The target is a PadR-family transcriptional regulator from Actinomycetes: MCGVSQDLSTTSYALLGLLVFDGSPSAGLTGYEVKQRADKTLRFYWVSPAMSQVYTELERLARTGLVSYTEEVAGQRRARRFTITACGQQRLQEWLAEPVESFPILKHPVALRLLMAGLVGPDRARTLLQDYLEQLAVRRQDLLEVRRSLGERAAVKYPAMVADWGLDYYDSEARIVQQLLDRLPSTG

The starting design is a 63-residue minibinder: REPTIEEQAEAFLRNSSVLETFGVEGARSAFAYYLAMFQYPGDPERLDAARDRADAYFDRLAR

This is the structural model for those sequences.
């Protein structure tokens, strides 16, 4: 029987989800493998946590019985291979059934810096926006490859919806940034 | 030796309580995501073949 769990971070729930998506013959994922999967998926819609945070969250989940691990020797390194427990799956299912508790907050580092651009002038603001536009193009290409890998089968309908959402988001961001660039003074 | 799609699906179901917690259709969806994102990314012909076999496996499980 699963105990009463304290509130988990959203990142912890995301990591539980990554552990559910494991069809390999080896049971579970190392922390490094979890990080790699977060980089391929979560970084577009949430966050791919730093390696230290991945281990911290996995250890927290293990202490509360939501994941378990076995020790593994891989070459000259010892590693833990984590699996989601039945309690972890139940906790994930319960969380997915809950209403979303908060409205998304725009934490936009480019917008924050642009807010203060009067302190540094239009040349710096242009560089900020141009750099972001380049990053958007790279990120969009990466997500487009994810979208192509998902394909059109009904079984991946929801991941495909979210990938399409992300592509539309990047396109909208690029349009906004270009409009802002057009509003900046020309360099003389 | 690489496992068959059916062996991978069996391992997927054995390694977690996914079938019990999320049902056959939830398990099908999670495994389809695994195939697309982690097993055969960028290989549409192998992915397509794998998905046909996975769907057949889960169809038998649902009966």
């Amino acid at each position: 029987m699963c105990g009463v769990s304290q509130d988990l971070s959203t990142t912890s729930y995301a990591l539980l989800g990554l552990l559910v998506f494991d069809g390999s013959p080896s049971a579970g994922l190392t922390g490094y493998e979890v990080k790699q999967r977060a980089d391929k998926t979560l970084r577009f819609y949430w966050v791919s946590p730093a390696m230290s945070q991945v281990y911290t969250e996995l250890e927290r989940l293990a202490r509360t019985g939501l994941v378990s691990y076995t020790e593994e020797v891989a070459g000259q390194r010892r590693a833990r291979r984590f699996t989601i427990t039945a309690c972890g799956q139940q906790r994930l299912q319960e969380w997915l059934a809950e209403p979303v508790e908060s409205f998304p907050i725009l934490k936009h580092p480019v917008a924050l810096r642009l807010l203060m651009a009067g302190l540094v002038g239009p040349d710096r603001a242009r560089t900020l926006l141009q750099d972001y536009l380049e990053q958007l193009a790279v990120r969009r290409q990466d997500l487009l490859e994810v979208r192509r890998s998902l394909g059109e089968r009904a079984a991946v309908k929801y991941p495909a919806m979210v990938a399409d959402w992300g592509l539309d988001y990047y396109d909208s961001e690029a349009r906004i940034v270009q409009q802002l660039l057009d509003r900046l003074p020309s360099t003389g | 030796r690489e496992p068959t799609i059916e062996e991978q699906a069996e391992a997927f179901l054995r390694n977690s309580s996914v079938l019990e917690t999320f049902g056959v259709e939830g398990a099908r969806s999670a495994f389809a995501y695994y195939l697309a994102m982690f097993q055969y990314p960028g290989d549409p012909e192998r992915l397509d073949a794998a998905r046909d076999r996975a769907d057949a496996y889960f169809d038998r499980l649902a009966r």

The site on the target centres on Phe21 and the loop running from Asp22 to Ala27. Around it lie helical Arg37, Lys40 and Thr41, the glutamines Gln89 and Gln93, and a hydrophobic patch of Val146, Leu150 and Pro159 near the loop carrying Arg153. The binder covers much of this surface with its third helix, while its second meets the glutamines and its fourth faces Arg153. All structures and binding outcomes here are computed predictions, not measurements.

## Design 1: position 22

With tyrosine in place of Phe22, in the binder's second helix, predicted affinity is essentially unchanged. The ring still lies against target Gln89 but trades Gln93 for Val20, and the added hydroxyl brings no evident benefit. The starting design remains the current lead.

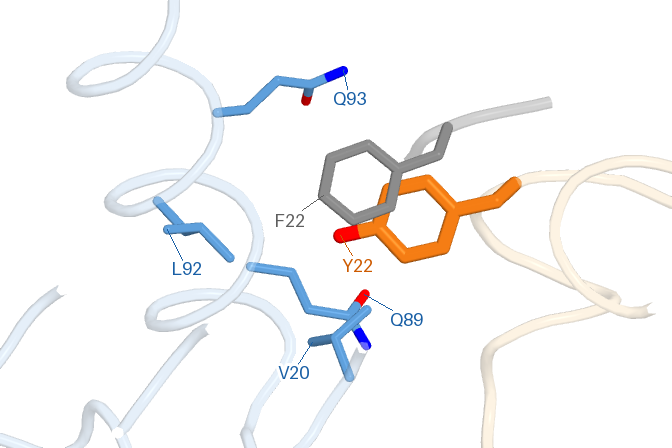
Tyrosine in place of Phe22 near target Val20, Gln89 and Gln93, with the old side chain gray, the new one orange and target residues blue. Only one of the repeated predictions is pictured each time, with dashes for its possible hydrogen bonds; the text counts only contacts that most of the models share.

## Design 2: positions 16 and 17

Threonine in place of Ser16 and glycine in place of Ser17, where the binder's first helix ends, are together predicted to boost binding. Ser16 only grazed target Gln89, whereas Thr16 makes a backbone hydrogen bond to it and packs against Val20. Gly17 gives up the serine's contact with target Ala86, and binder Phe22 gains target Leu92. Neither mutation can be credited alone, and both enter the current lead.

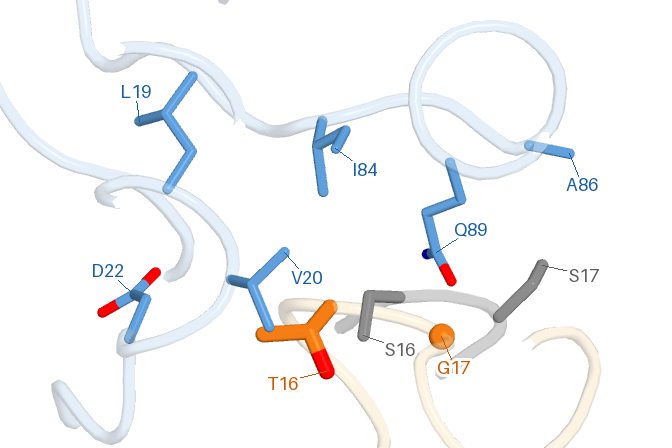
Threonine and glycine in place of Ser16 and Ser17, near target Val20, Ala86 and Gln89.

## Design 3: position 22

Tyrosine in place of Phe22, now on the new background, underperforms in silico. It hydrogen-bonds to target Gln89 but loses the phenylalanine's packing against Leu92. Added hydrogen bonds need not repay lost hydrophobic contact, and a mutation's effect can depend on its neighbours. Phe22 stays.

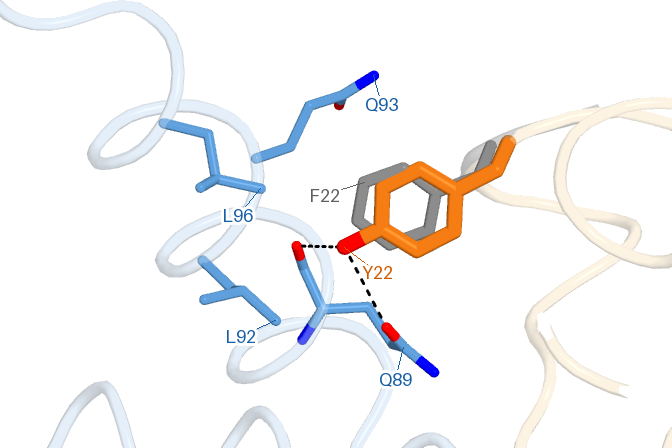
Tyrosine in place of Phe22, near target Gln89, Leu92 and Gln93.

## Design 4: position 34

With histidine in place of Tyr34, in the binder's third helix, predicted affinity increases. Tyrosine packed against target Phe21 and Gly23. Histidine leaves Phe21 but hydrogen-bonds to the Gly23 backbone, suggesting that a compact polar ring suits this loop. His34 joins the current lead.

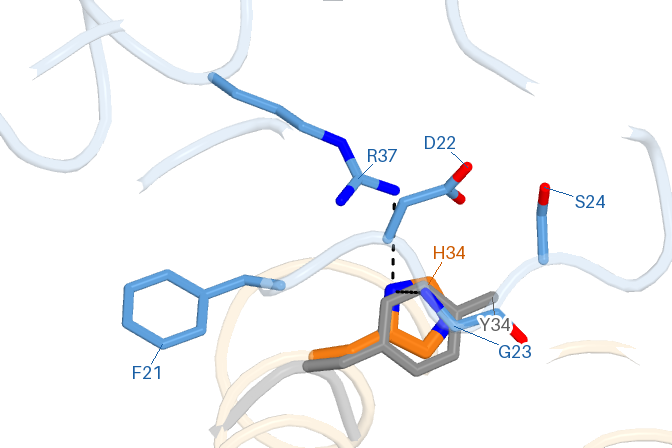
Histidine in place of Tyr34, near target Phe21, Gly23 and Ser24.

## Design 5: position 38

Valine in place of Phe38, one helical turn along, is predicted to diminish binding sharply. The ring spanned target Arg37, Lys40 and Thr41, whereas valine reaches only Arg37 and Asp22. Binder Phe12 also loses the target loop. Arginine and lysine have long hydrocarbon stems, which a broad ring probably covers better. Phe38 is retained.

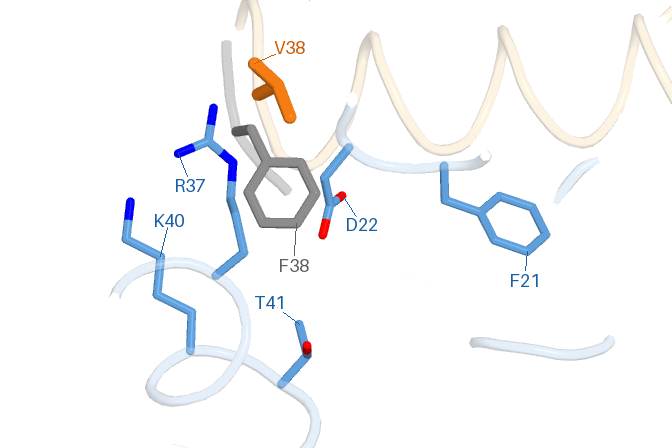
Valine in place of Phe38, near target Asp22, Arg37, Lys40 and Thr41.

## Design 6: position 51

Glutamine in place of Arg51, in the binder's fourth helix, outperforms the current lead in silico. Arginine hydrogen-bonded to the backbone of target Leu150 but held its positive charge close to Arg153. Glutamine loses that bond and still packs against Arg153, so relief of repulsion is the likely benefit. Gln51 is carried forward.

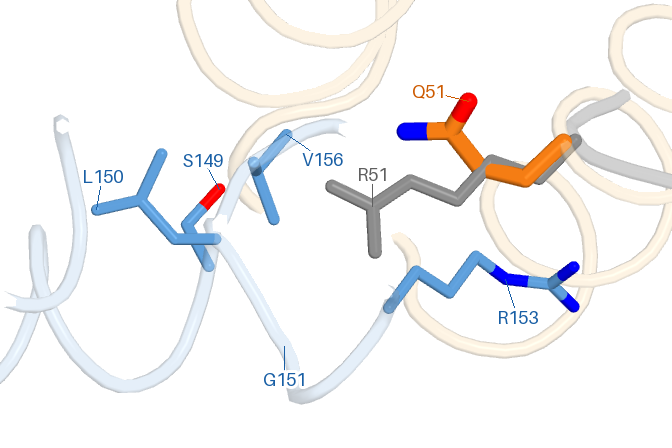
Glutamine in place of Arg51, near target Leu150 and Arg153.

## Design 7: position 41

Lysine in place of Pro41, in the loop after the binder's third helix, leaves predicted binding about level. Proline scarcely met target Ser149, while lysine rests against Glu145 and Val146. These added contacts apparently contribute little, and the mutation is not adopted.

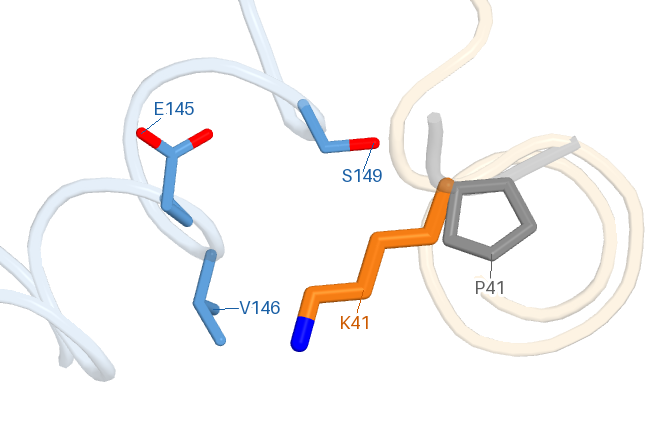
Lysine in place of Pro41, near target Glu145, Val146 and Ser149.

## Design 8: position 37

For glutamate in place of Met37, in the binder's third helix, the predicted effect is negative. Methionine packed against target Lys40, Val146 and Leu150, all of which glutamate merely brushes. A carboxylate probably suits this largely hydrophobic spot poorly, even with a lysine nearby. Met37 stays.

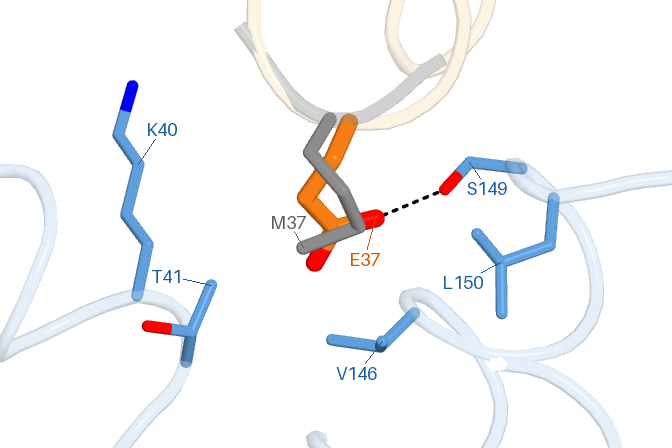
Glutamate in place of Met37, near target Lys40, Val146 and Leu150.

## Design 9: position 38

With methionine in place of the binder's Phe38, predicted affinity decreases steeply. Methionine keeps target Arg37 and Lys40 but misses Thr41, as valine did. Hydrophobicity alone seems insufficient here, and the flat, rigid ring is kept.

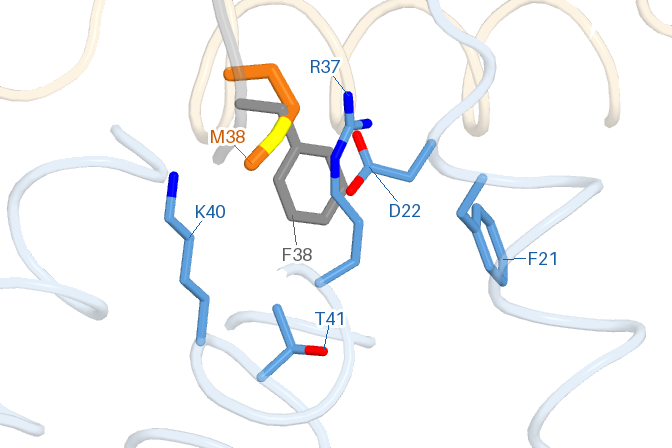
Methionine in place of Phe38, near target Arg37, Lys40 and Thr41.

## Design 10: position 18

Tyrosine in place of Val18, in the binder's second helix, underperforms badly in silico. Valine had little contact with the target, while tyrosine packs against Val20, Ile84 and Gln89 and hydrogen-bonds to the Leu19 and Val20 backbone. However, binder Thr21 and Phe22 both lose their packing against target Gln93, suggesting that the bulky ring displaces its own helix. Val18 remains.

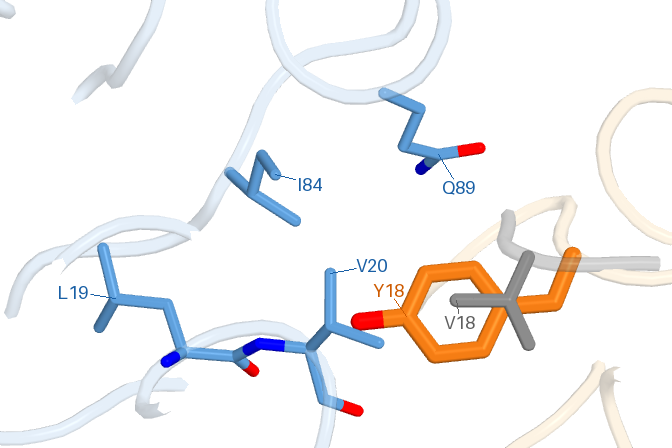
Tyrosine in place of Val18, near target Leu19, Val20, Ile84 and Gln89.

## Design 11: position 31

Leucine in place of Phe31, in the binder's third helix, is predicted to boost binding. Both side chains pack against target Gly23, but binder Pro3 and Gln8 now reach target Pro25, and Gln8 hydrogen-bonds to the Gly23 backbone. The smaller residue may let the first helix settle against the loop. Leu31 enters the current lead.

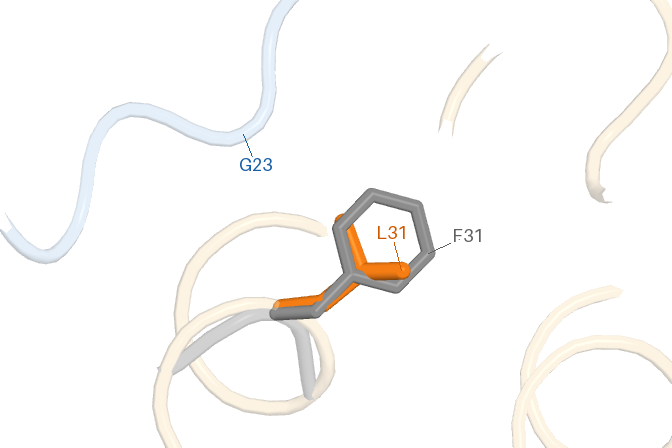
Leucine in place of Phe31, beside target Gly23.

## Design 12: positions 15 and 52

With phenylalanine in place of Asn15 and glutamine in place of Asp52, in the binder's first and fourth helices, the predicted effect is strongly negative. Phe15 keeps contact with target Ala27 but lacks asparagine's hydrogen bond to the Pro25 backbone. Neutral Gln52 forfeits the salt bridge to target Arg153. Either loss could be responsible, and neither mutation is kept.

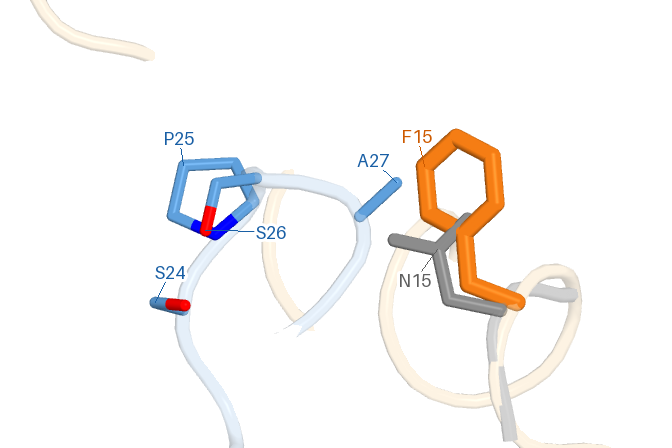
Phenylalanine in place of Asn15, near target Pro25 and Ala27.

## Design 13: position 34

With asparagine in place of the binder's His34, predicted affinity decreases. In the current lead, histidine hydrogen-bonds to target Arg37 and the backbone of Gly23 and Ser24. The shorter asparagine bonds instead to the backbone of Phe21 and Asp22, and binder Gln8 loses its bond to target Gly23. The placement of polar groups appears to matter, and His34 stays.

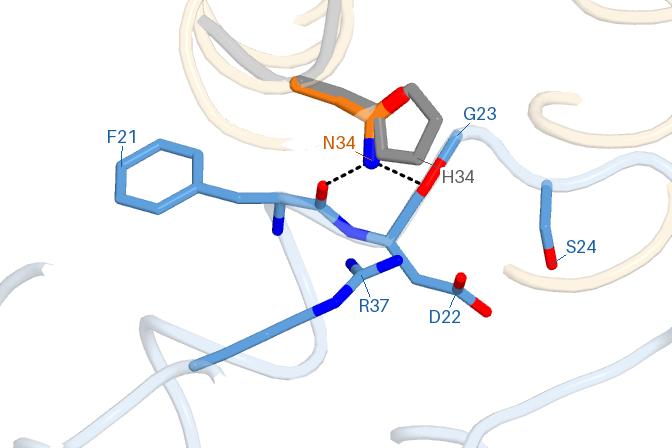
Asparagine in place of His34, near target Phe21 to Ser24 and Arg37.

## Design 14: position 22

Leucine in place of the binder's Phe22 is predicted to diminish binding greatly. The ring covered target Gln89, Leu92 and Gln93, but leucine reaches only Gln93, against which binder Thr21 no longer packs. An aromatic face seems necessary to span this stretch of helix, so Phe22 is retained.

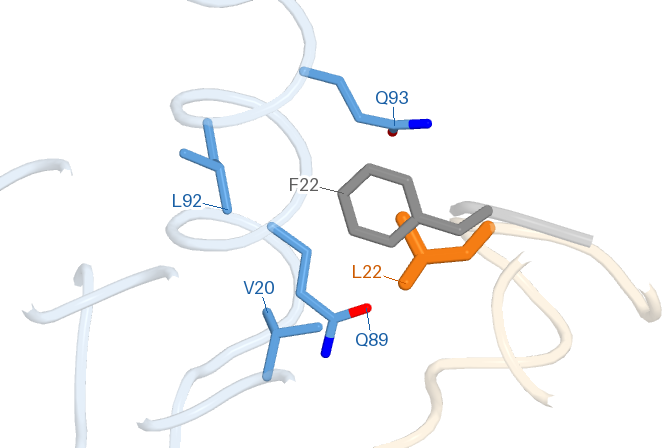
Leucine in place of Phe22, near target Gln89, Leu92 and Gln93.

## Design 15: positions 17 and 51

Asparagine in place of the binder's Gly17, combined with leucine in place of Gln51, underperforms by a wide margin in silico. Asn17, like glycine, has only glancing contact with the target, and Leu51 packs against target Arg153 as glutamine did. Binder His34 loses its hydrogen bond to target Ser24, but the contacts do not clearly explain so large a fall. Both mutations are dropped.

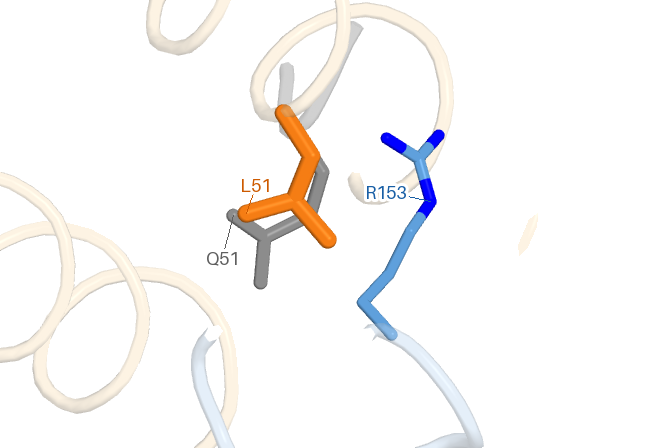
Leucine in place of Gln51, beside target Arg153.

## Design 16: position 34

For arginine in place of the binder's His34, the predicted effect is heavily negative. Arginine lies along target Phe21, Asp22 and Gly23 without any of histidine's hydrogen bonds, and binder Pro3 and Gln8 lose the target loop. It is probably too long here, and its charge may be unwelcome near target Arg37. His34 remains.

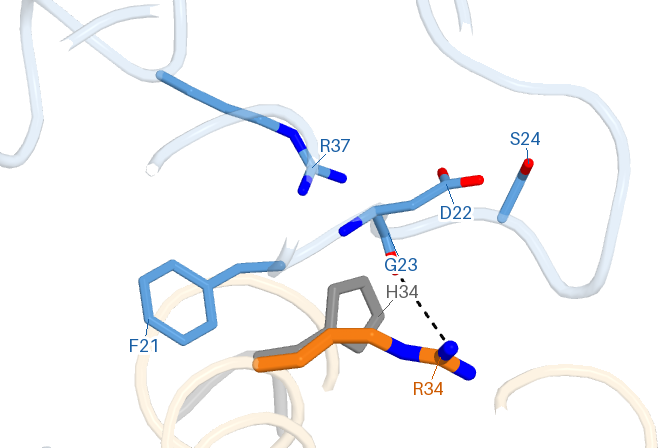
Arginine in place of His34, near target Phe21 to Ser24 and Arg37.

## Design 17: position 32

With arginine in place of Ala32, in the binder's third helix, predicted affinity decreases markedly. Alanine sat against target Ala155. Arginine keeps that contact but brings a positive charge close to Arg153, probably recreating the kind of repulsion seen with Arg51. Ala32 stays.

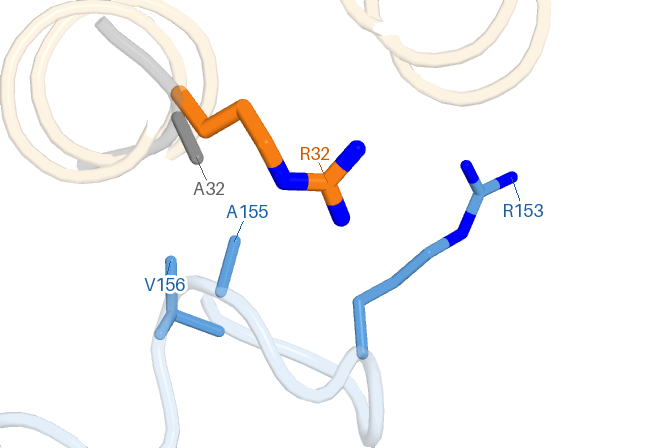
Arginine in place of Ala32, near target Arg153 and Ala155.

## What the target favors

The best overall is design 11, which carries Thr16, Gly17, Leu31, His34 and Gln51. It far outperforms the starting design in silico, and its interface is modelled with confidence.

Its sequence is: REPTIEEQAEAFLRNTGVLETFGVEGARSALAYHLAMFQYPGDPERLDAAQDRADAYFDRLAR

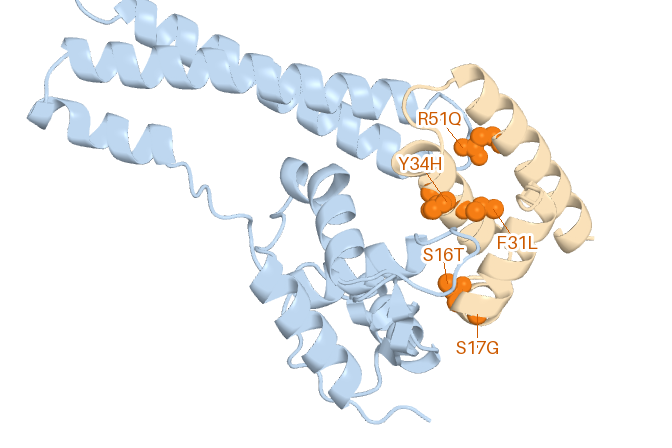
The final complex, with the target pale blue, the binder pale orange and side chains that differ from the start as orange spheres.

The predictions favor two phenylalanines on the binder: Phe22 across target Gln89, Leu92 and Gln93, and Phe38 across target Arg37, Lys40 and Thr41. Hydrophobic binder Met37 suits target Val146 and Leu150, beside the contacts made by the untested binder residues Tyr33 and Ala36.

At the target's Gly23 loop, they favor histidine at binder position 34 for its hydrogen bonds and leucine over phenylalanine at 31. Binder Thr16 and Gly17 are supported as a pair. Around target Arg153 the preference appears to be for acidic or neutral partners, with binder Asp48, Asp52 and Asp55 forming salt bridges and Gln51 alongside.

The predictions disfavor positive charge near target Arg153, aliphatic replacements for binder Phe22 or Phe38, a carboxylate at binder position 37 and a bulky ring at 18. New contacts seem to be of little value when they displace those that already carry the interface.